Substitutions in a minibinder against an Arc1-like N-terminal domain

The target is the nuclear-export cofactor Arc1-like N-terminal domain-containing protein from Proconiini.

Target sequence: MGDSFLTLLLSEIELCLNHRQGFLHVKDSNKENGNPGSLLTSVILQASGDQNGGEPLSVRQKAEFRQWIEYISIYGHLLQNTLSSQPVLKELNDVLSVKSFLTSSSYPTIIDAVFYGILHKIMSSITFQEKEQYVNLSRWFNTIQHDSIVRRSRNIVTFSKNALYT

Starting binder sequence: GFERRAERLLRIIRSETKVLRRKARQRNISPRNRRRYRRLARIAEEFGDEQEEFIRENPPELRRIDAEDAA

The two are predicted to dock like this:
């Protein structure tokens, strides 16, 4: 009740970080406990979930992670109600029209997990018309929420009208 | 560009670190909330340190991102 959006954002980041094995696709890597300045980078690499030697994150990808955090640090408070949230939902939907995940065309990262957690309440609140309007965001959210490690105890958000009648 | 946004993020992180430390020092704060705010402040400080180093490294790819955005 008294926490700012930034406090809630950091809480979600902490939850994702504390579940270092929370993405079942993350393998133990080299020990990195002596490098506190690389915490975000280390968790992003582990949360990428590709044990088959996926490419290291490029400088561009690392910059995109930071741009997403900066963006949501500034605008995330608008997600508190459906009317004020529309510009944020539209922006995310437009970005997701050309890529499957927020920082990659191929795989989710910790940024997708953090954004899923932050968006869960508003995505639960919008209408089916709005979910259809934001088709790419809805596809993305639905994909992420079916990873039980990322979802944890949150409810599945419904995206199909047919689920209500069949 | 990207450099301006990266520096703005650093300022946001550093400001939130101070806010969380102040909340941890509030009168009548529960021990649970005090521990929570201290944990979050540590994460924010580490994030800020990582962000500061990223800006200091000033990799050439950041300039290309700015150029692509300007085009």
């Amino acid at each position: 009740m008294g926490d700012s959006f930034l406090t809630l954002l950091l809480s979600e980041i902490e939850l994702c970080l504390n579940h270092r094995q929370g993405f079942l696709h993350v393998k133990d890597s080299n020990k990195e406990n002596g490098n506190p300045g690389s915490l975000l980078t280390s968790v992003i690499l582990q949360a990428s979930g590709d044990q088959n030697g996926g490419e290291p994150l490029s400088v561009r990808q690392k910059a995109e992670f930071r741009q997403w955090i900066e963006y949501i640090s500034i605008y995330g408070h608008l997600l508190q109600n459906t009317l004020s949230s529309q510009p944020v939902l539209k922006e995310l939907n437009d970005v997701l029209s050309v890529k499957s995940f927020l920082t990659s065309s191929s795989y989710p990262t910790i940024i997708d997990a953090v954004f899923y957690g932050i968006l869960h309440k508003i995505m639960s609140s919008i209408t089916f018309q709005e979910k259809e309007q934001y088709v790419n965001l809805s596809r993305w959210f639905n994909t992420i929420q079916h990873d039980s490690i990322v979802r944890r105890s949150r409810n599945i958000v419904t995206f199909s009208k047919n689920a209500l009648y069949t | 560009g990207f450099e301006r946004r990266a520096e703005r993020l650093l300022r946001i992180i550093r400001s939130e670190t101070k806010v969380l430390r102040r909340k941890a020092r509030q009168r009548n704060i529960s021990p649970r909330n005090r521990r929570r705010y201290r944990r979050l402040a540590r994460i924010a400080e580490e994030f800020g340190d990582e962000q500061e180093e990223f800006i200091r490294e000033n990799p050439p790819e950041l300039r290309r991102i700015d150029a692509e955005d300007a085009a």

Every structure and outcome here comes from a prediction model rather than a measurement, so real binding may differ.

We begin with the starting binder as our template. Arg36Ala, in its second helix, is predicted to destabilize the complex severely. The arginine forms a salt bridge with target Asp3 and a hydrogen bond with target Ser11, whereas alanine makes no lasting contact. Small gains elsewhere apparently cannot replace that long, charged side chain.

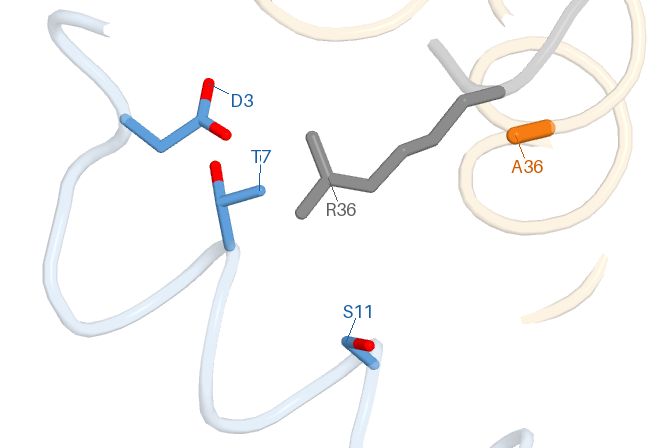
Arg36Ala beside target Asp3, Thr7 and Ser11, with the old side chain gray, the new one orange and target residues blue. These views use one predicted model apiece and draw its polar contacts as dashes; the text goes by what most predictions agree on, which may be fewer bonds.

Phe54Leu, farther along the same helix, ranks far lower than the template. The ring lies against target Lys62, Ala63 and Arg66, but leucine reaches only Arg66. Binder Phe2 and Arg8 also lose contacts. Hydrophobic character alone seems insufficient here, and the breadth of the ring probably matters.

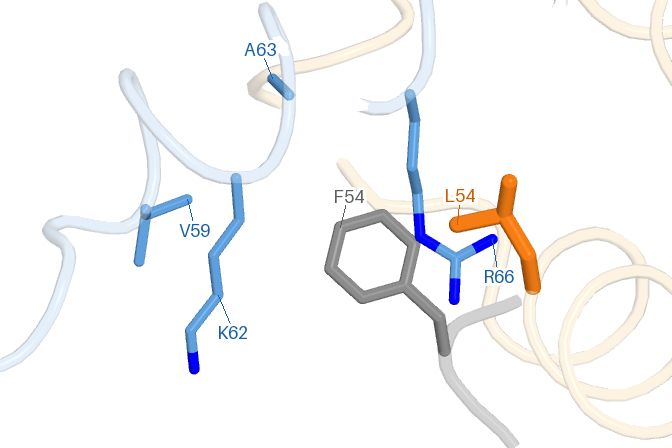
Phe54Leu with target Val59, Lys62, Ala63 and Arg66.

With Glu16Ala, in the binder's first helix, the modelled interface deteriorates. Glutamate touches target Leu6 and hydrogen-bonds to both the backbone and side chain of target Thr7. Alanine keeps only the Leu6 contact, and binder Arg36 and Tyr37 let go of target Asp3. This suggests that the glutamate helps organize the whole polar patch.

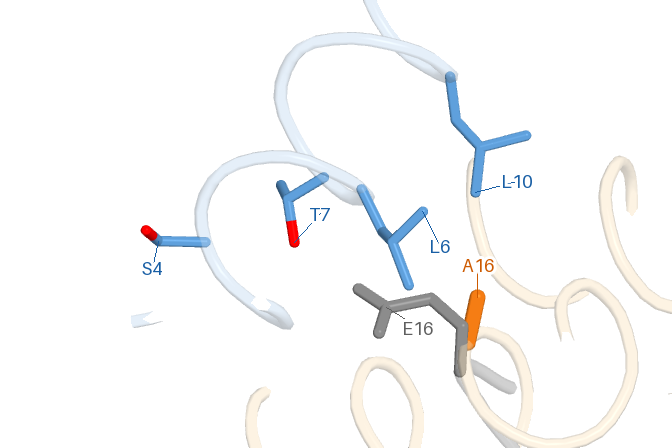
Glu16Ala with target Ser4, Leu6, Thr7 and Leu10.

The mutant Phe54Glu ranks far lower. The model cannot place this binder on the target with confidence, so we have no new contacts to read. Target Lys62 and Arg66 might seem to invite an acid, but the ring probably uses their hydrocarbon stems, which a carboxylate would cover poorly.

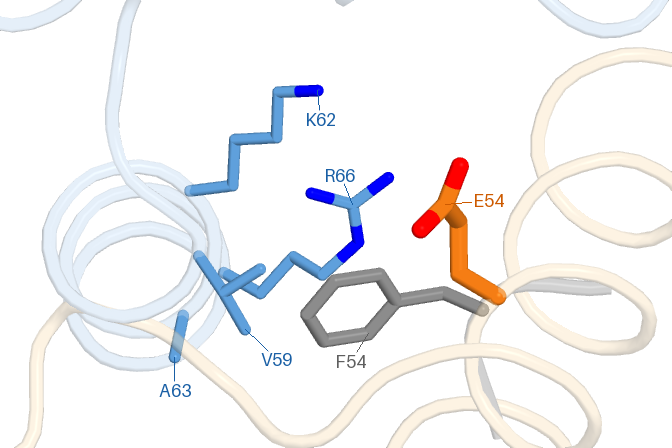
Phe54Glu laid onto the template's pose, with target Val59, Lys62, Ala63 and Arg66.

Ile43Leu, in the second helix, is predicted to stabilize the complex. Isoleucine touches only target Glu14, while leucine keeps that contact and adds target Leu10 and Ile13. Moving the branch one carbon outward seems to bring the same nonpolar bulk within reach of a hydrophobic patch. This mutant becomes the template.

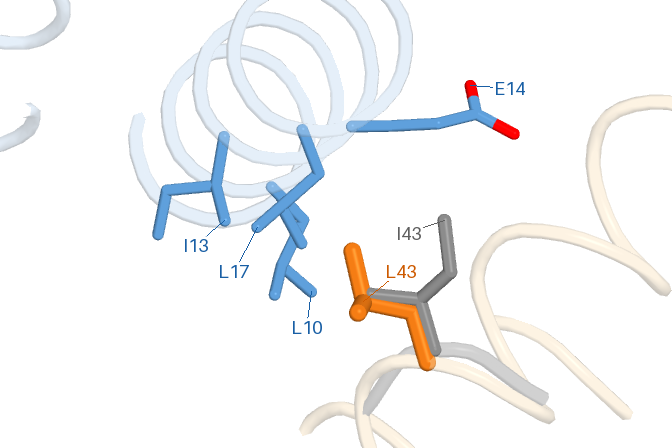
Ile43Leu with target Leu10, Ile13, Glu14 and Leu17.

The modelled interface deteriorates sharply with Glu16Asn. Asparagine stays against target Leu6 and finds a hydrogen bond to target Ser4, but loses glutamate's bonds to Thr7. Binder Ile12 also parts from target Ser73. A shorter, neutral side chain is apparently a poor stand-in, even when it is polar.

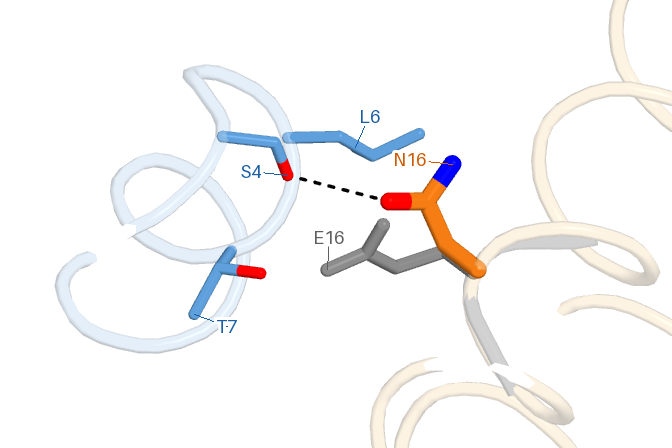
Glu16Asn with target Ser4, Leu6 and Thr7, the old binder laid onto the new pose.

Ile12Ala ranks lower than the template. From the first helix, isoleucine spans target Leu6, Ser73 and Ile74, whereas alanine only grazes Leu6. The binder shifts, and its Arg8 loses hold of target Glu70 and Ile74. We can infer that isoleucine helps seat this helix.

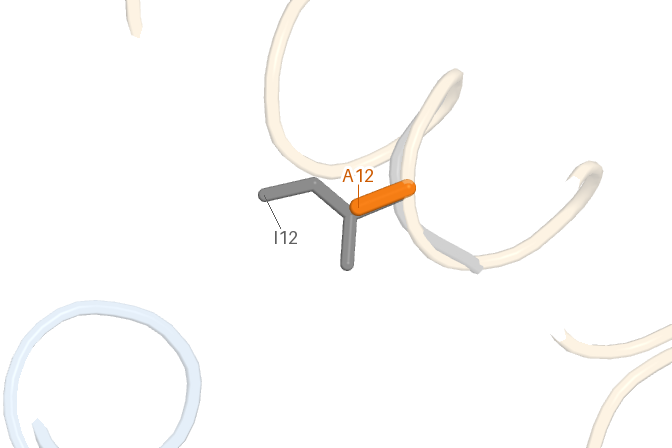
Ile12Ala, the old binder laid onto the new pose, with no target residue near enough to draw.

Ile12Leu is also predicted to destabilize the complex. Leucine faces the same target residues, Leu6, Ser73 and Ile74, but only brushes them. Since the two side chains are isomers, the likely issue is shape, with branching close to the backbone filling this site better.

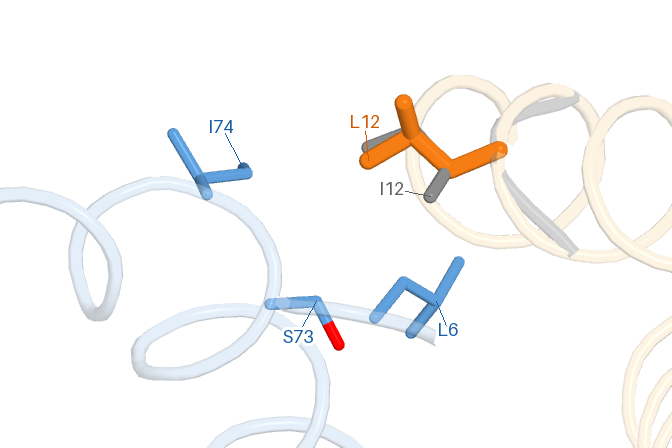
Ile12Leu with target Leu6, Ser73 and Ile74, the old binder laid onto the new pose.

With Arg5Glu, near the start of the first helix, the design ranks lower. Arginine rests against target Glu70, while glutamate instead touches target Ile74 and hydrogen-bonds to target Tyr75. The pose moves, and the salt bridge from binder Arg8 to Glu70 breaks. Repulsion between the two acids is a plausible cause.

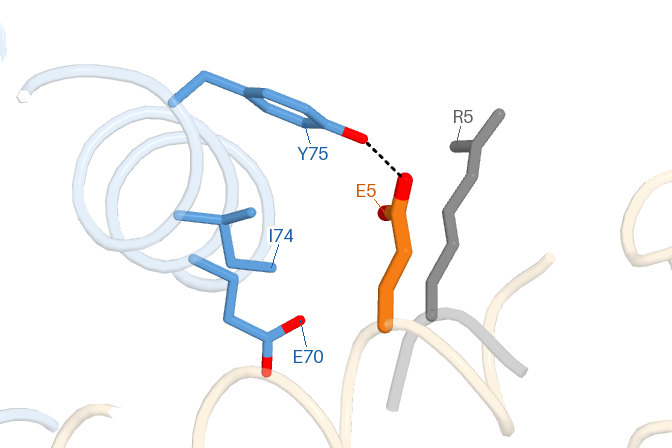
Arg5Glu with target Glu70, Ile74 and Tyr75.

Leu40Phe, in the binder's second helix, is predicted to destabilize the complex greatly. Leucine nestles against target Leu10, Ser11 and Glu14, but the mutant has no reliable placement on the target. The larger, rigid ring may simply not fit between the helices.

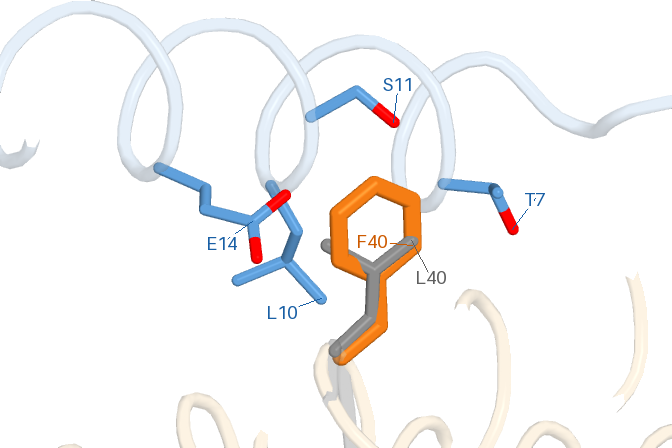
Leu40Phe laid onto the template's pose, with target Thr7, Leu10, Ser11 and Glu14.

Leu43Asp makes the modelled interface deteriorate badly. Leucine's contacts with target Leu10, Ile13 and Glu14 give way to a negative charge close to Glu14, and binder Ile12 and Leu40 lose some packing too. Charge repulsion and lost nonpolar surface probably both contribute.

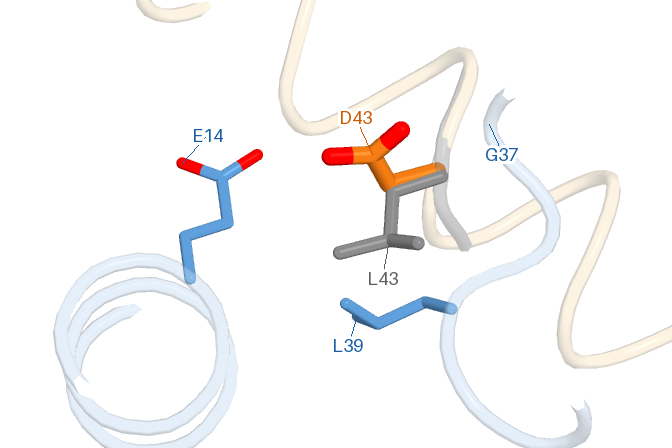
Leu43Asp with target Glu14, Gly37 and Leu39, the old binder laid onto the new pose.

The charge reversal Arg8Glu, in the first helix, ranks far lower. Arginine forms a salt bridge with target Glu70 and leans on target Ile74. Glutamate loses the bridge and scarcely reaches Ile74, and the binder shifts, taking its Arg5 away from Glu70. As at position 5, an acid seems ill suited to this neighborhood.

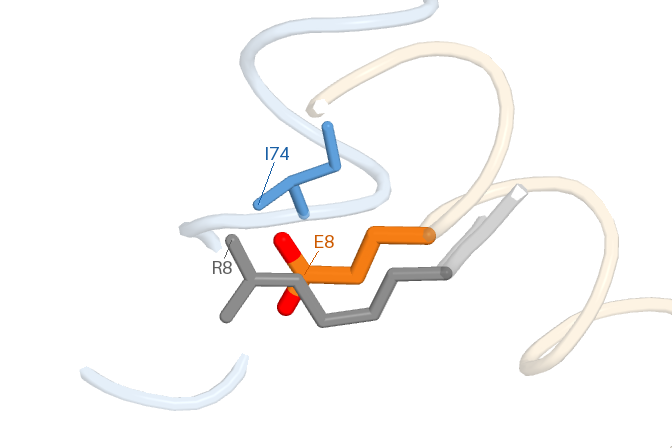
Arg8Glu with target Ile74, the old binder laid onto the new pose.

With Gln51Thr, in the second helix, the modelled interface improves. Both side chains touch target Arg66 and hydrogen-bond to it, so the local contacts do not explain the gain. Elsewhere, binder Phe47 gains contact with target Arg66, Phe54 with target Val59, and Glu68 forms a salt bridge with target Arg60, although binder Leu62 leaves target Ala63. The smaller threonine may let its neighbors settle closer. The template now carries Ile43Leu/Gln51Thr.

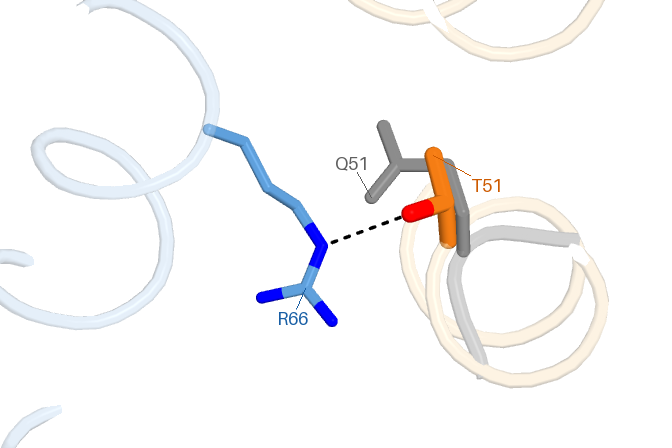
Gln51Thr with target Arg66, the old binder laid onto the new pose.

Leu40Ala ranks far below this template. Binder Leu40 lies against target Leu10 and Glu14, while alanine makes only glancing contact with Leu10. Binder Ile12 and Leu43 lose contacts as well. Taken with the phenylalanine mutant, this suggests a site that needs filling but has little room to spare.

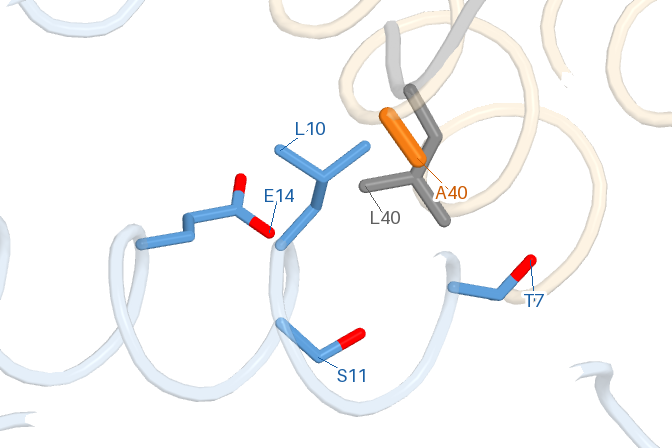
Leu40Ala with target Thr7, Leu10, Ser11 and Glu14.

Ser15Ala, in the first helix, leaves the ranking essentially unchanged. Neither serine nor alanine makes a persistent contact with the target, which fits a position outside the interface. The template keeps its serine.

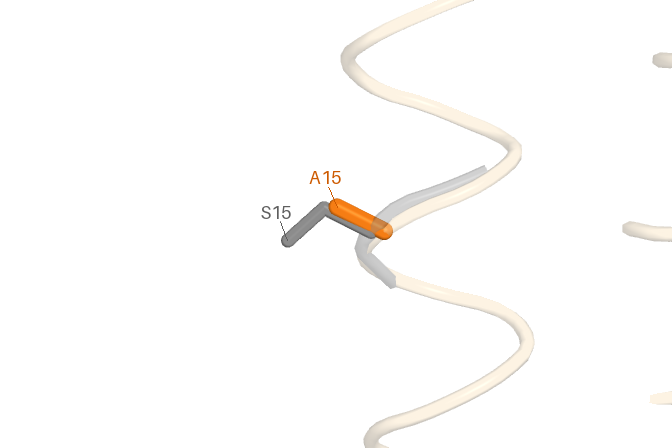
Ser15Ala, with no target residue near enough to draw.

Glu16Asn, now made on the Ile43Leu/Gln51Thr template, is again predicted to destabilize the complex, though less severely than before. Asparagine keeps the contact with target Leu6 but loses the hydrogen bonds to Thr7, and binder Phe2 picks up target Arg66. Every replacement at position 16 gives up Thr7, which points to those bonds as the reason glutamate is preferred.

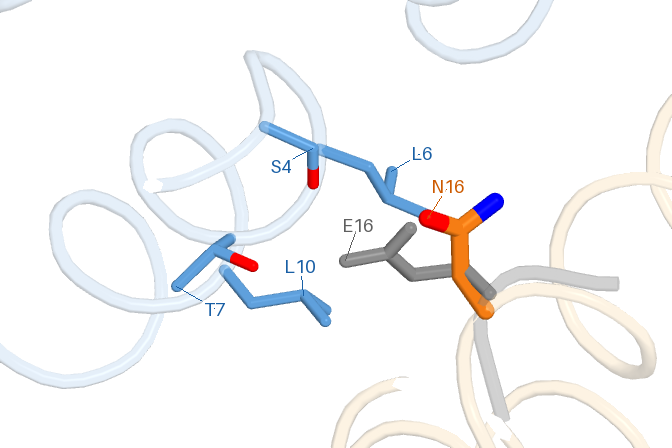
Glu16Asn with target Ser4, Leu6, Thr7 and Leu10.

The best design overall is Ile43Leu/Gln51Thr. It ranks far higher than the starting binder, and its interface is predicted with confidence.

Final binder sequence: GFERRAERLLRIIRSETKVLRRKARQRNISPRNRRRYRRLARLAEEFGDETEEFIRENPPELRRIDAEDAA

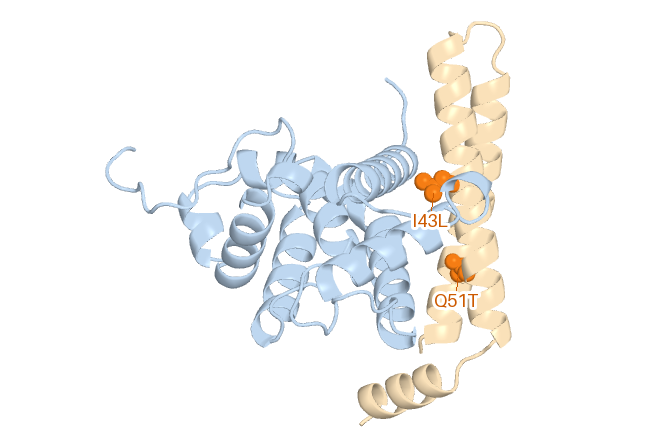
The final complex, with the target pale blue, the binder pale orange and the substituted side chains Leu43 and Thr51 as orange spheres.

So what does this target want from a binder? The predictions favor closely fitted nonpolar side chains: leucines at binder positions 40 and 43 over target Leu10 and Glu14, isoleucine at 12 against target Leu6, Ser73 and Ile74, and phenylalanine at 54 across target Lys62, Ala63 and Arg66. Around these, they favor arginine at 36 for target Asp3 and Ser11, arginines at 5 and 8 beside target Glu70, glutamate at 16 for target Thr7, and threonine over glutamine at 51 beside target Arg66.

They disfavor acids facing target Glu14 or Glu70, leucine or glutamate in place of the ring at 54, a ring at 40, and shorter side chains at 12, 16, 36 or 40. Even isomers need testing site by site, since leucine ranks above isoleucine at 43 and below it at 12.